# Designing an antibody Fv against a Cytophagales response regulator

The target is a response regulator from Cytophagales, possibly a single domain of it.

Target: MLDKPFKVFLVDDDPFCRQLMEQAIRGLDFQDVHSFDNGAACLDALIDEPDIIFLDQMMGSVSGTDALKAIKRFNPDIYVVLVSGQQQVQVAVDSLKYGAFDYVVKDEQLLDRITAVLTKIGQVQELLASRQKTKSKFLSLFSL

Starting design: VH: EVQLVESGGGLVQPGKSLKLSCEASGFIFSDYEMHWVRQAPGRGLESVAYINRDGSSTKYADAVKGRFTVSRDNAKNLLFLQMNILKSEDTAMYYCARLNLLAGYWGQGTMVTVSS VL: DIQMTQSPSSLPASLGDRVTINCQASQDIGKHINWYQQKPGKAPKLLIYYSFFLEDGVPSRFSGSGSGRDSSFTISSLESEDIGSYYCQQNKKLLVTFGPGTKLEIK

Predicted starting complex, target first:
């Protein structure tokens, strides 16, 4: 359980995909969701301190891979999830190289993939919060 | 690695036409907007043309509007510049470039010389 | 189109000097500015993007700053390999446009 609601950015230049993914993320109890139709608008908005960015690879003047690199240099603590309409090995390799948290394919399992990624992010945040405060009860649930 | 290789330059008479090509590799070409930029000898950099990812939108410098046409073939990873009604002031090195807010990749350029 | 100006046009400097190049846009471009180095006979090479990010492989003596209409590019301690021409470029509006360039020379 996080101490504050996550701020989520969603960046996709396709208005249909953007709306579909926003509804999916909101349906998972993420209420602080902001949508952008291009990478430059997302970069200009980083001052608003998002926690998670879902970042489409296929964007106009700024590709998802280019934006990922800049976002992680701006703030390495932002969880960036690259999203692509097709499996492409080179995009997945590049995303790992530039520090993406995960790479997600837009297919019929998209909601399950988003749920899995957001669950992983929540688990990482609980671990980080417990190290800062030394009292996190989340770590006791994972005591092995 | 990103590679851009221009070709098709040369010596041409005023009023004639020339078509430049650029072969892209090392990235997914259809994911990126592309540019042509030129540099006259001893001069600065001047944007010539822009084309979006699928080729549906283009823009041109005023000096070349109506004479030059940018196009792309995403299946072949090729960018083109058709240059018609060439003038002596079009003499320049022509660069194929992948430019955006976060990137600047350039080919080595191809020289176009327009002289009588 | 957004017009870009750049000063100085020519910059003689000694090794070890701190060098600053200024760029001004005709309208607000925020941080949407890139800086390029061009050596004679070579294509431009990206040094700085988004006003202040250093491109991979570029030495840390290079830096950029600025927002709005005014931007600057700095070399903290000039080295002999830094000789060449430097261009600012706006990425706020299409067509992208370049400053007229600064020729950096050893005096």
């Amino acid at each position: 359980m996080l101490d504050k609601p996550f701020k989520v950015f969603l960046v996709d230049d396709d208005p249909f995909c953007r709306q579909l993914m926003e509804q999916a993320i909101r349906g998972l109890d993420f209420q602080d969701v902001h949508s952008f139709d291009n990478g430059a608008a997302c970069l200009d908005a980083l001052i608003d301190e998002p926690d998670i960015i879902f970042l489409d690879q296929m964007m106009g003047s700024v590709s998802g891979t280019d934006a990922l690199k800049a976002i992680k240099r701006f703030n390495p603590d932002i969880y960036v999830v690259l999203v692509s309409g097709q499996q492409q090995v080179q995009v997945a390799v590049d995303s790992l190289k530039y520090g993406a948290f995960d790479y997600v394919v837009k297919d019929e399992q998209l909601l399950d993939r988003i749920t899995a990624v957001l669950t992983k992010i929540g688990q990482v945040q609980e671990l980080l919060a417990s190290r800062q405060k030394t009292k996190s009860k989340f770590l006791s649930l994972f005591s092995l | 690695e990103v590679q851009l290789v221009e070709s098709g330059g040369g010596l041409v008479q005023p009023g004639k036409s020339l078509k430049l090509s650029c072969e892209a590799s090392g990235f997914i070409f259809s994911d990126y907007e592309m540019h042509w930029v030129r540099q006259a000898p001893g001069r600065g950099l001047e944007s010539v043309a822009y084309i979006n990812r699928d080729g549906s939108s283009t823009k041109y410098a005023d000096a070349v509007k109506g004479r030059f046409t940018v196009s792309r073939d995403n299946a072949k990873n090729l960018l083109f510049l058709q240059m018609n009604i060439l003038k002596s002031e079009d003499t320049a090195m022509y660069y194929c470039a992948r430019l955006n807010l976060l990137a600047g990749y350039w080919g080595q350029g191809t020289m176009v010389t327009v002289s009588s | 189109d957004i017009q870009m100006t750049q000063s100085p046009s020519s910059l003689p400097a000694s090794l070890g000097d701190r060098v600053t190049i200024n760029c001004q846009a005709s309208q607000d471009i925020g941080k949407h500015i890139n800086w390029y180095q061009q050596k004679p006979g070579k294509a431009p090479k990206l040094l700085i993007y988004y006003s202040f990010f250093l491109e991979d492989g570029v030495p840390s003596r290079f830096s950029g700053s600025g927002s709005g209409r005014d931007s600057s590019f700095t070399i903290s301690s000039l080295e002999s390999e830094d000789i060449g021409s430097y261009y600012c470029q706006q990425n706020k509006k299409l067509l992208v446009t370049f400053g007229p360039g600064t020729k950096l020379e050893i005096k």

Structures and binding changes alike come from computational prediction, not measurement. Residues are numbered sequentially along each chain.

The starting heavy chain lies along the target loop from M58 to S63, while heavy-chain R53 and R98 form salt bridges with target D13 and D66. Heavy-chain L101 and L102 reach the helices bearing target A40, L43 and A70. The light chain hydrogen-bonds to target D44 and covers target K69, R73 and F74.

## Design 1

Is the variant with heavy-chain R53D/R98K/L101F and light-chain D56I predicted to bind worse than the starting design?

Result: Yes, far worse. It cannot be placed reliably on the target. Heavy-chain R53D puts an acid where arginine paired with target D13, and light-chain D56I removes the partner of target K69 and R73. Either could hurt, but neither is isolated.

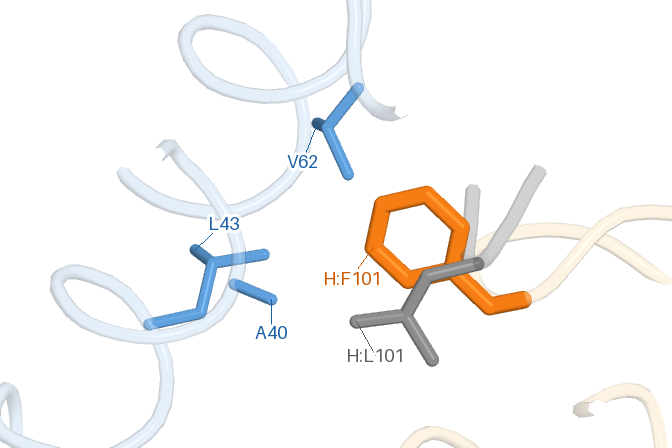
Heavy-chain L101F near target A40, L43 and V62, with the old side chain gray, the new one orange and target residues blue. Dashes in these pictures mark polar contacts in a single prediction; the text goes by what most predictions agree on, which may be fewer bonds.

## Design 2

Would heavy-chain I28L/Y32N/L102A with light-chain G30S be worth keeping?

Result: Yes, predicted binding improves, and all four are carried forward. Heavy-chain A102 gives up the leucine's contacts with target L43, V62 and A70, but its backbone hydrogen-bonds to target K69. Heavy-chain L101 now reaches target L43, and heavy-chain L28 rests against target Q88. The smaller residue at 102 may let the loop settle differently, though the credit cannot be divided.

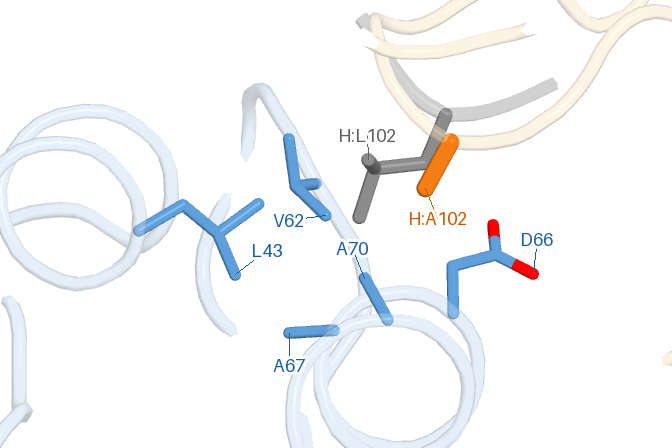
Heavy-chain L102A among target L43, V62, D66 and A70.

## Design 3

Is heavy-chain L101T with light-chain Y49H/Y50F/F53Y likely to gain or lose affinity?

Result: It is predicted to lose a great deal, and no dependable binding position emerges. Light-chain Y50F deletes a hydroxyl from a residue that hydrogen-bonded to target D44 and the L43 backbone. Heavy-chain L101T offers less nonpolar surface to target A40 and L43. Both are plausible contributors.

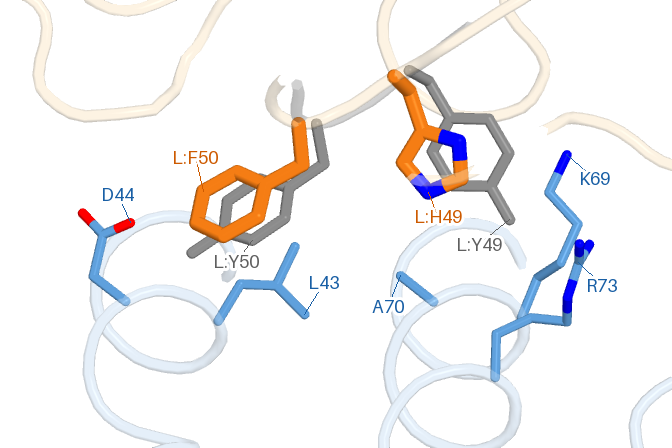
Light-chain Y50F/Y49H, laid onto the earlier design's pose, near target L43, D44, K69 and A70.

## Design 4

Is binding preserved, improved or reduced following heavy-chain D31F/R53D/L101I and light-chain H32T?

Result: Greatly reduced in the prediction, with the placement left uncertain. Heavy-chain D31 hydrogen-bonded to target Q57, heavy-chain R53 paired with target D13, and light-chain H32 hydrogen-bonded to target D44. Disturbing so many polar pairings together may explain the loss.

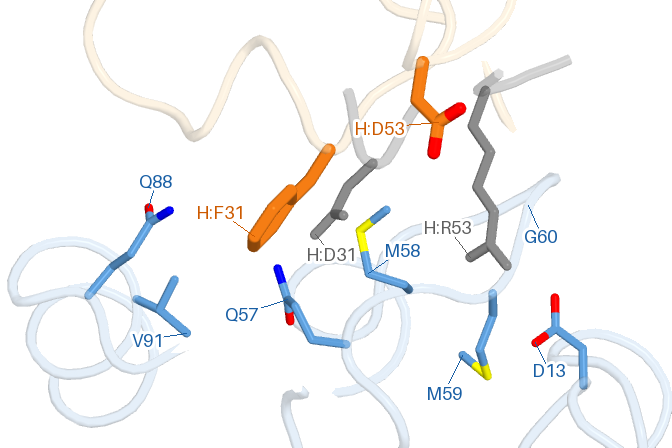
Heavy-chain D31F/R53D near target D13, Q57 and M58.

## Design 5

Is heavy-chain L101M with light-chain F53L predicted to bind worse than the best design so far?

Result: No, better, and both substitutions stay. Heavy-chain M101 keeps target A40 and L43 and adds V62, suggesting that a long, flexible side chain suits this nonpolar patch. Light-chain L53 keeps target R73 and F74 and adds A70, while neighbouring F52 gains contact with target F74. Either substitution could be responsible.

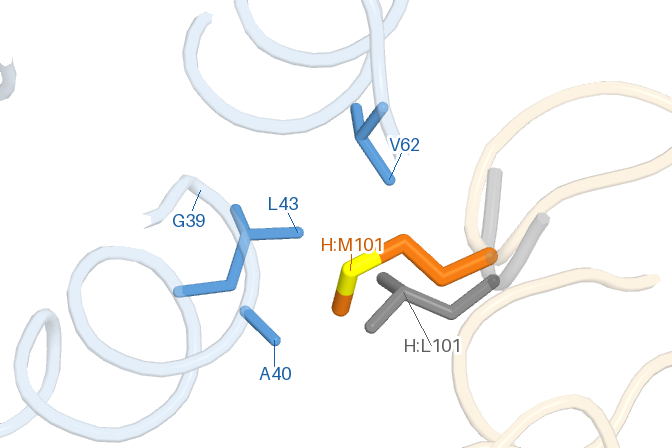
Heavy-chain L101M against target A40, L43 and V62.

## Design 6

Would heavy-chain L28I/M101S/A102L with light-chain H32Y be worth adopting?

Result: No, predicted binding declines. Heavy-chain L102 covers more of the target than alanine but loses the backbone hydrogen bond to target K69. Heavy-chain S101 only grazes target V62, and light-chain Y32 trades a hydrogen bond to target D44 for contact with A40. These losses apparently outweigh the added coverage.

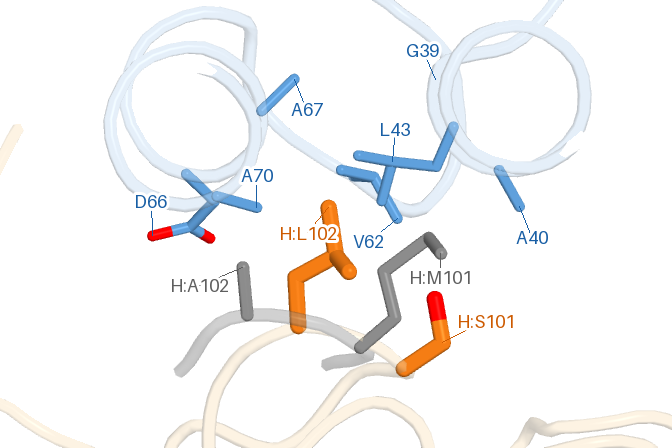
Heavy-chain A102L/M101S near target A40, L43, V62 and D66.

## Design 7

Is heavy-chain N100L likely to gain or lose affinity?

Result: A large loss is predicted, and the complex can no longer be modelled with confidence. The asparagine lay against target V62 and hydrogen-bonded to target D66. Leucine is similar in size but cannot make that bond, which suggests the target's acid needs a polar neighbour here.

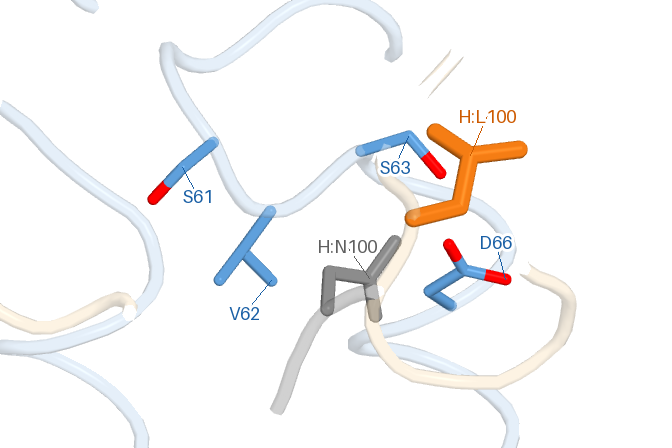
Heavy-chain N100L beside target V62 and D66.

## Design 8

Is binding preserved, improved or reduced following light-chain Y49K?

Result: Predicted binding is sharply reduced, with no trustworthy placement. This framework tyrosine lay against target K69 and A70. Lysine removes the ring and brings positive charge near target K69 and R73, probably a poor match on both grounds.

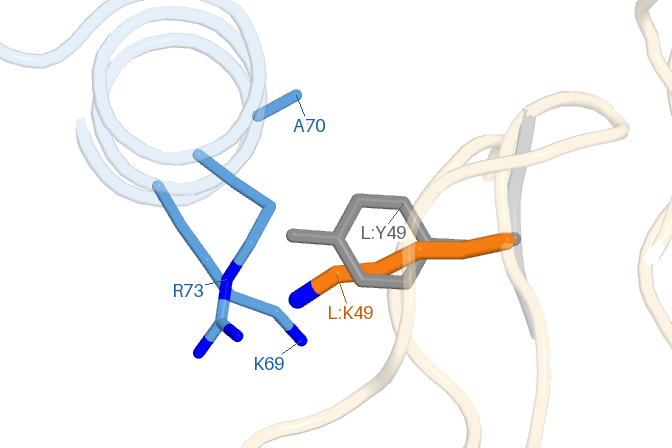
Light-chain Y49K, laid onto the earlier design's pose, near target K69, A70 and R73.

## Design 9

Is heavy-chain G26N/E33M/R53K with light-chain D56I predicted to bind worse than the best design so far?

Result: Yes, much worse. Light-chain I56 touches target Y98 in place of the salt bridge to target R73. Heavy-chain N26 loses the backbone hydrogen bond to target Q90, and heavy-chain K53 keeps a bond to the target M58 backbone but lets go of M59. The cost may be cumulative.

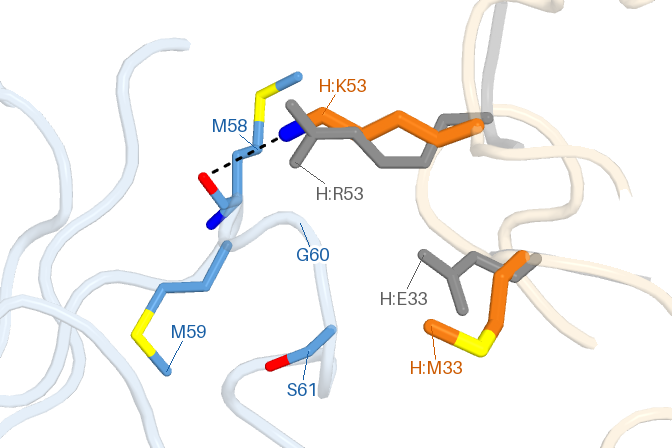
Heavy-chain R53K/E33M along target M58, M59, G60 and S61.

## Design 10

Would light-chain E55L be worth keeping?

Result: No, predicted binding declines steeply, and the Fv's position becomes uncertain. The glutamate formed a salt bridge with target K69, which leucine cannot do. With nothing else changed, that charge pair appears important.

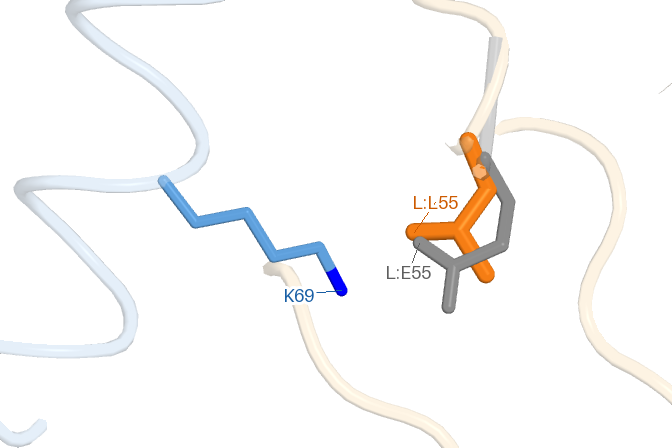
Light-chain E55L, laid onto the earlier design's pose, beside target K69.

## Design 11

Is heavy-chain D31V likely to gain or lose affinity?

Result: It is expected to lose affinity. Valine rests against target M58 but gives up the aspartate's hydrogen bond to target Q57. The nonpolar contact seems an inadequate replacement.

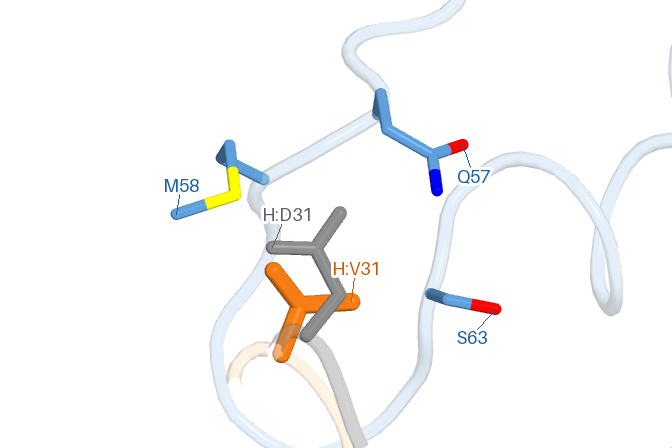
Heavy-chain D31V near target Q57, M58 and S63.

## Design 12

Is binding preserved, improved or reduced following light-chain S30N?

Result: Improved in the prediction, so the substitution is kept. Serine only brushed target D44, whereas the longer asparagine hydrogen-bonds to it, joining light-chain H32 and Y50 around that acid. The added bond is the likely reason.

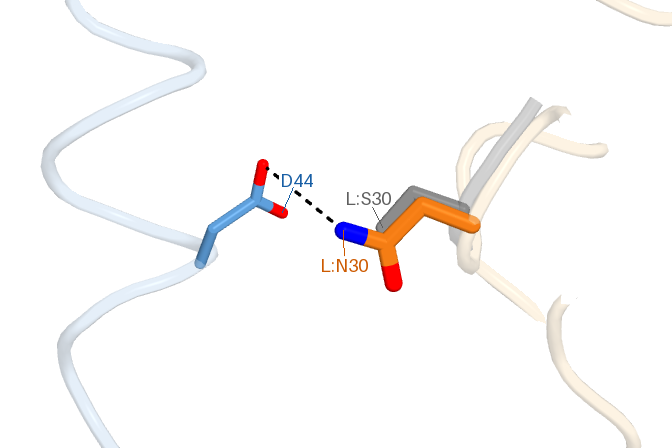
Light-chain S30N beside target D44.

## Design 13

Is heavy-chain L28Q with light-chain L53I predicted to bind worse than the best design so far?

Result: Yes, worse. Heavy-chain Q28 keeps target Q88 and adds V91, but light-chain I53 retains only target R73, losing A70 and F74. Isoleucine branches closer to the backbone and may fit this helix less well, although its effect is not isolated.

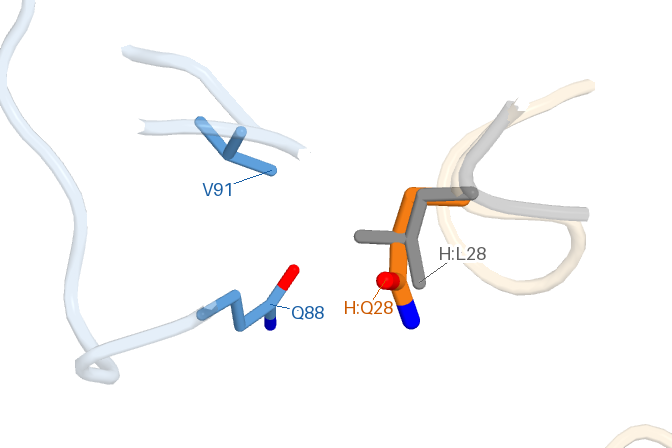
Heavy-chain L28Q near target Q88 and V91.

## Design 14

Would heavy-chain G26P with light-chain E55W be worth adopting?

Result: No, predicted binding declines. Heavy-chain P26 loses the backbone hydrogen bond to target Q90. Light-chain W55 loses the salt bridge to target K69, which also slips away from heavy-chain A102 and light-chain Y49. This again suggests a role for the glutamate, though the contacts do not explain why leucine there fared worse still.

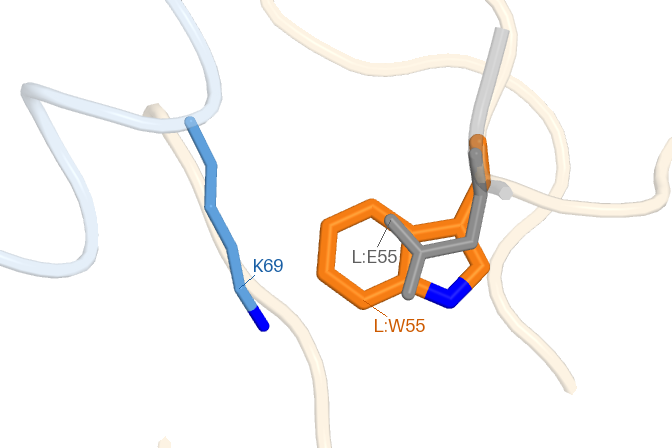
Light-chain E55W near target K69.

## Design 15

Is heavy-chain D31I with light-chain Y50W/L54Q/D56E likely to gain or lose affinity?

Result: It is predicted to lose heavily, and no reliable arrangement is found. Heavy-chain I31 cannot hydrogen-bond to target Q57, and light-chain W50 lacks the tyrosine hydroxyl suited to target L43 and D44. The other two substitutions alter residues that held target R73, so the cause remains open.

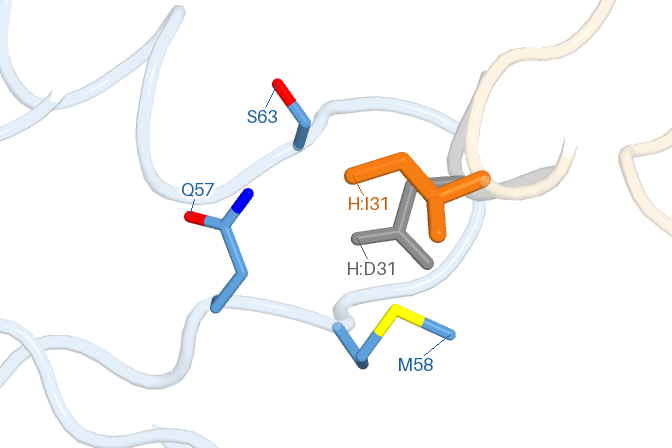
Heavy-chain D31I near target Q57, M58 and S63.

## Design 16

Is binding preserved, improved or reduced following heavy-chain N32E and light-chain Y50P?

Result: Strongly reduced in the prediction, leaving the binding position unresolved. Proline removes the ring and hydroxyl that met target L43 and D44. Glutamate adds negative charge where asparagine skimmed target S63 and the acidic D66. Both could contribute.

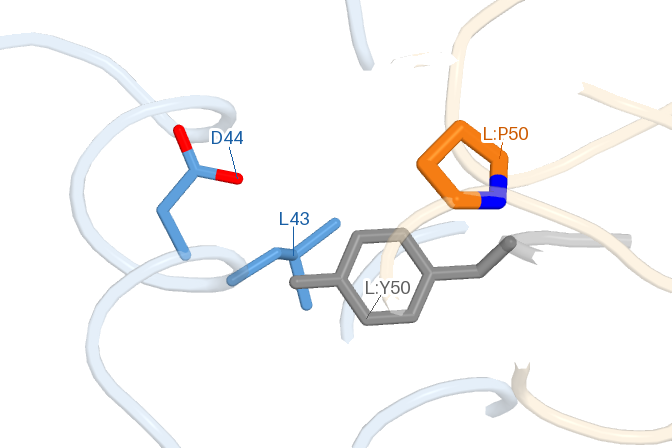
Light-chain Y50P near target L43 and D44.

## Design 17

Is heavy-chain N32Q/N100L/A102Y with light-chain L53Y predicted to bind worse than the best design so far?

Result: Yes, far worse, and the Fv sits differently. Heavy-chain L100 leaves target D66, heavy-chain Y102 meets target L43 and A70 without bonding to K69, and light-chain Y53 moves to target P76. Heavy-chain N100L was already very costly alone, and the larger rings may encourage the shift.

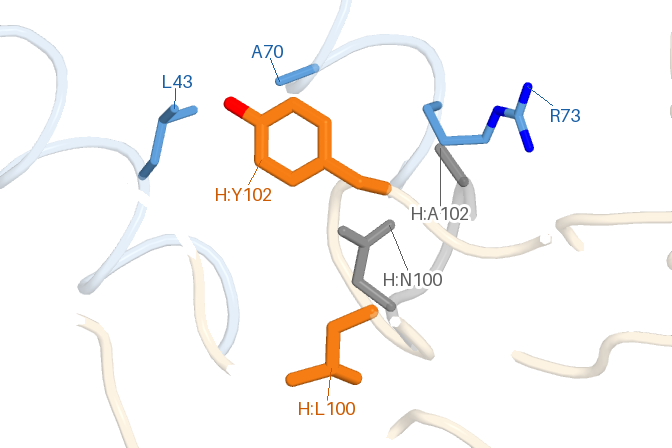
Heavy-chain A102Y/N100L near target L43, A70 and R73, with the old binder laid onto the new pose.

## What the target wants

The best overall is design 12, carrying heavy-chain I28L/Y32N/L101M/L102A and light-chain G30N/F53L relative to the start. Its predicted binding is far better than the starting design's, and its modelled interface is moderately confident.

Final design: VH: EVQLVESGGGLVQPGKSLKLSCEASGFLFSDNEMHWVRQAPGRGLESVAYINRDGSSTKYADAVKGRFTVSRDNAKNLLFLQMNILKSEDTAMYYCARLNMAAGYWGQGTMVTVSS VL: DIQMTQSPSSLPASLGDRVTINCQASQDINKHINWYQQKPGKAPKLLIYYSFLLEDGVPSRFSGSGSGRDSSFTISSLESEDIGSYYCQQNKKLLVTFGPGTKLEIK

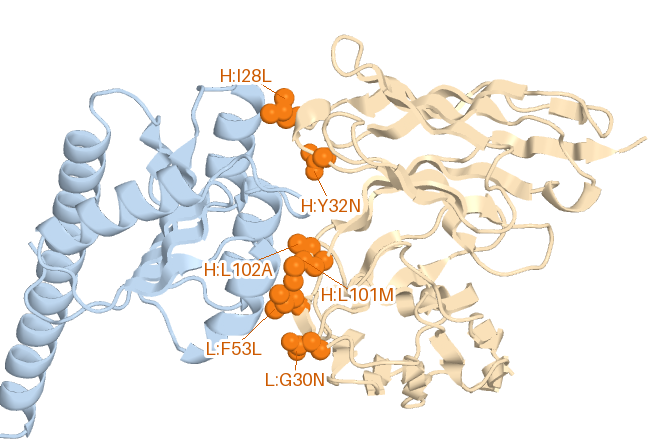
The final complex, with the target pale blue, the binder pale orange and side chains that differ from the start as orange spheres.

The predictions favor polar partners for the target's charged residues. Single substitutions support heavy-chain N100 at target D66, light-chain E55 at target K69, light-chain N30 at target D44, heavy-chain D31 at target Q57, and the light-chain Y49 ring against target K69 and A70. Light-chain H32 and Y50 also hold target D44, while heavy-chain R98 and light-chain D56 pair with target D66 and R73, though these were changed only in combinations.

Combined substitutions also point to a flexible nonpolar residue at heavy-chain 101 for target A40, L43 and V62, a small one at heavy-chain 102, and leucine at light-chain 53 for target A70, R73 and F74. The predictions disfavor trading the hydrogen bonds and salt bridges for nonpolar side chains, placing lysine at light-chain 49, or putting an acid at heavy-chain 53 near target D13.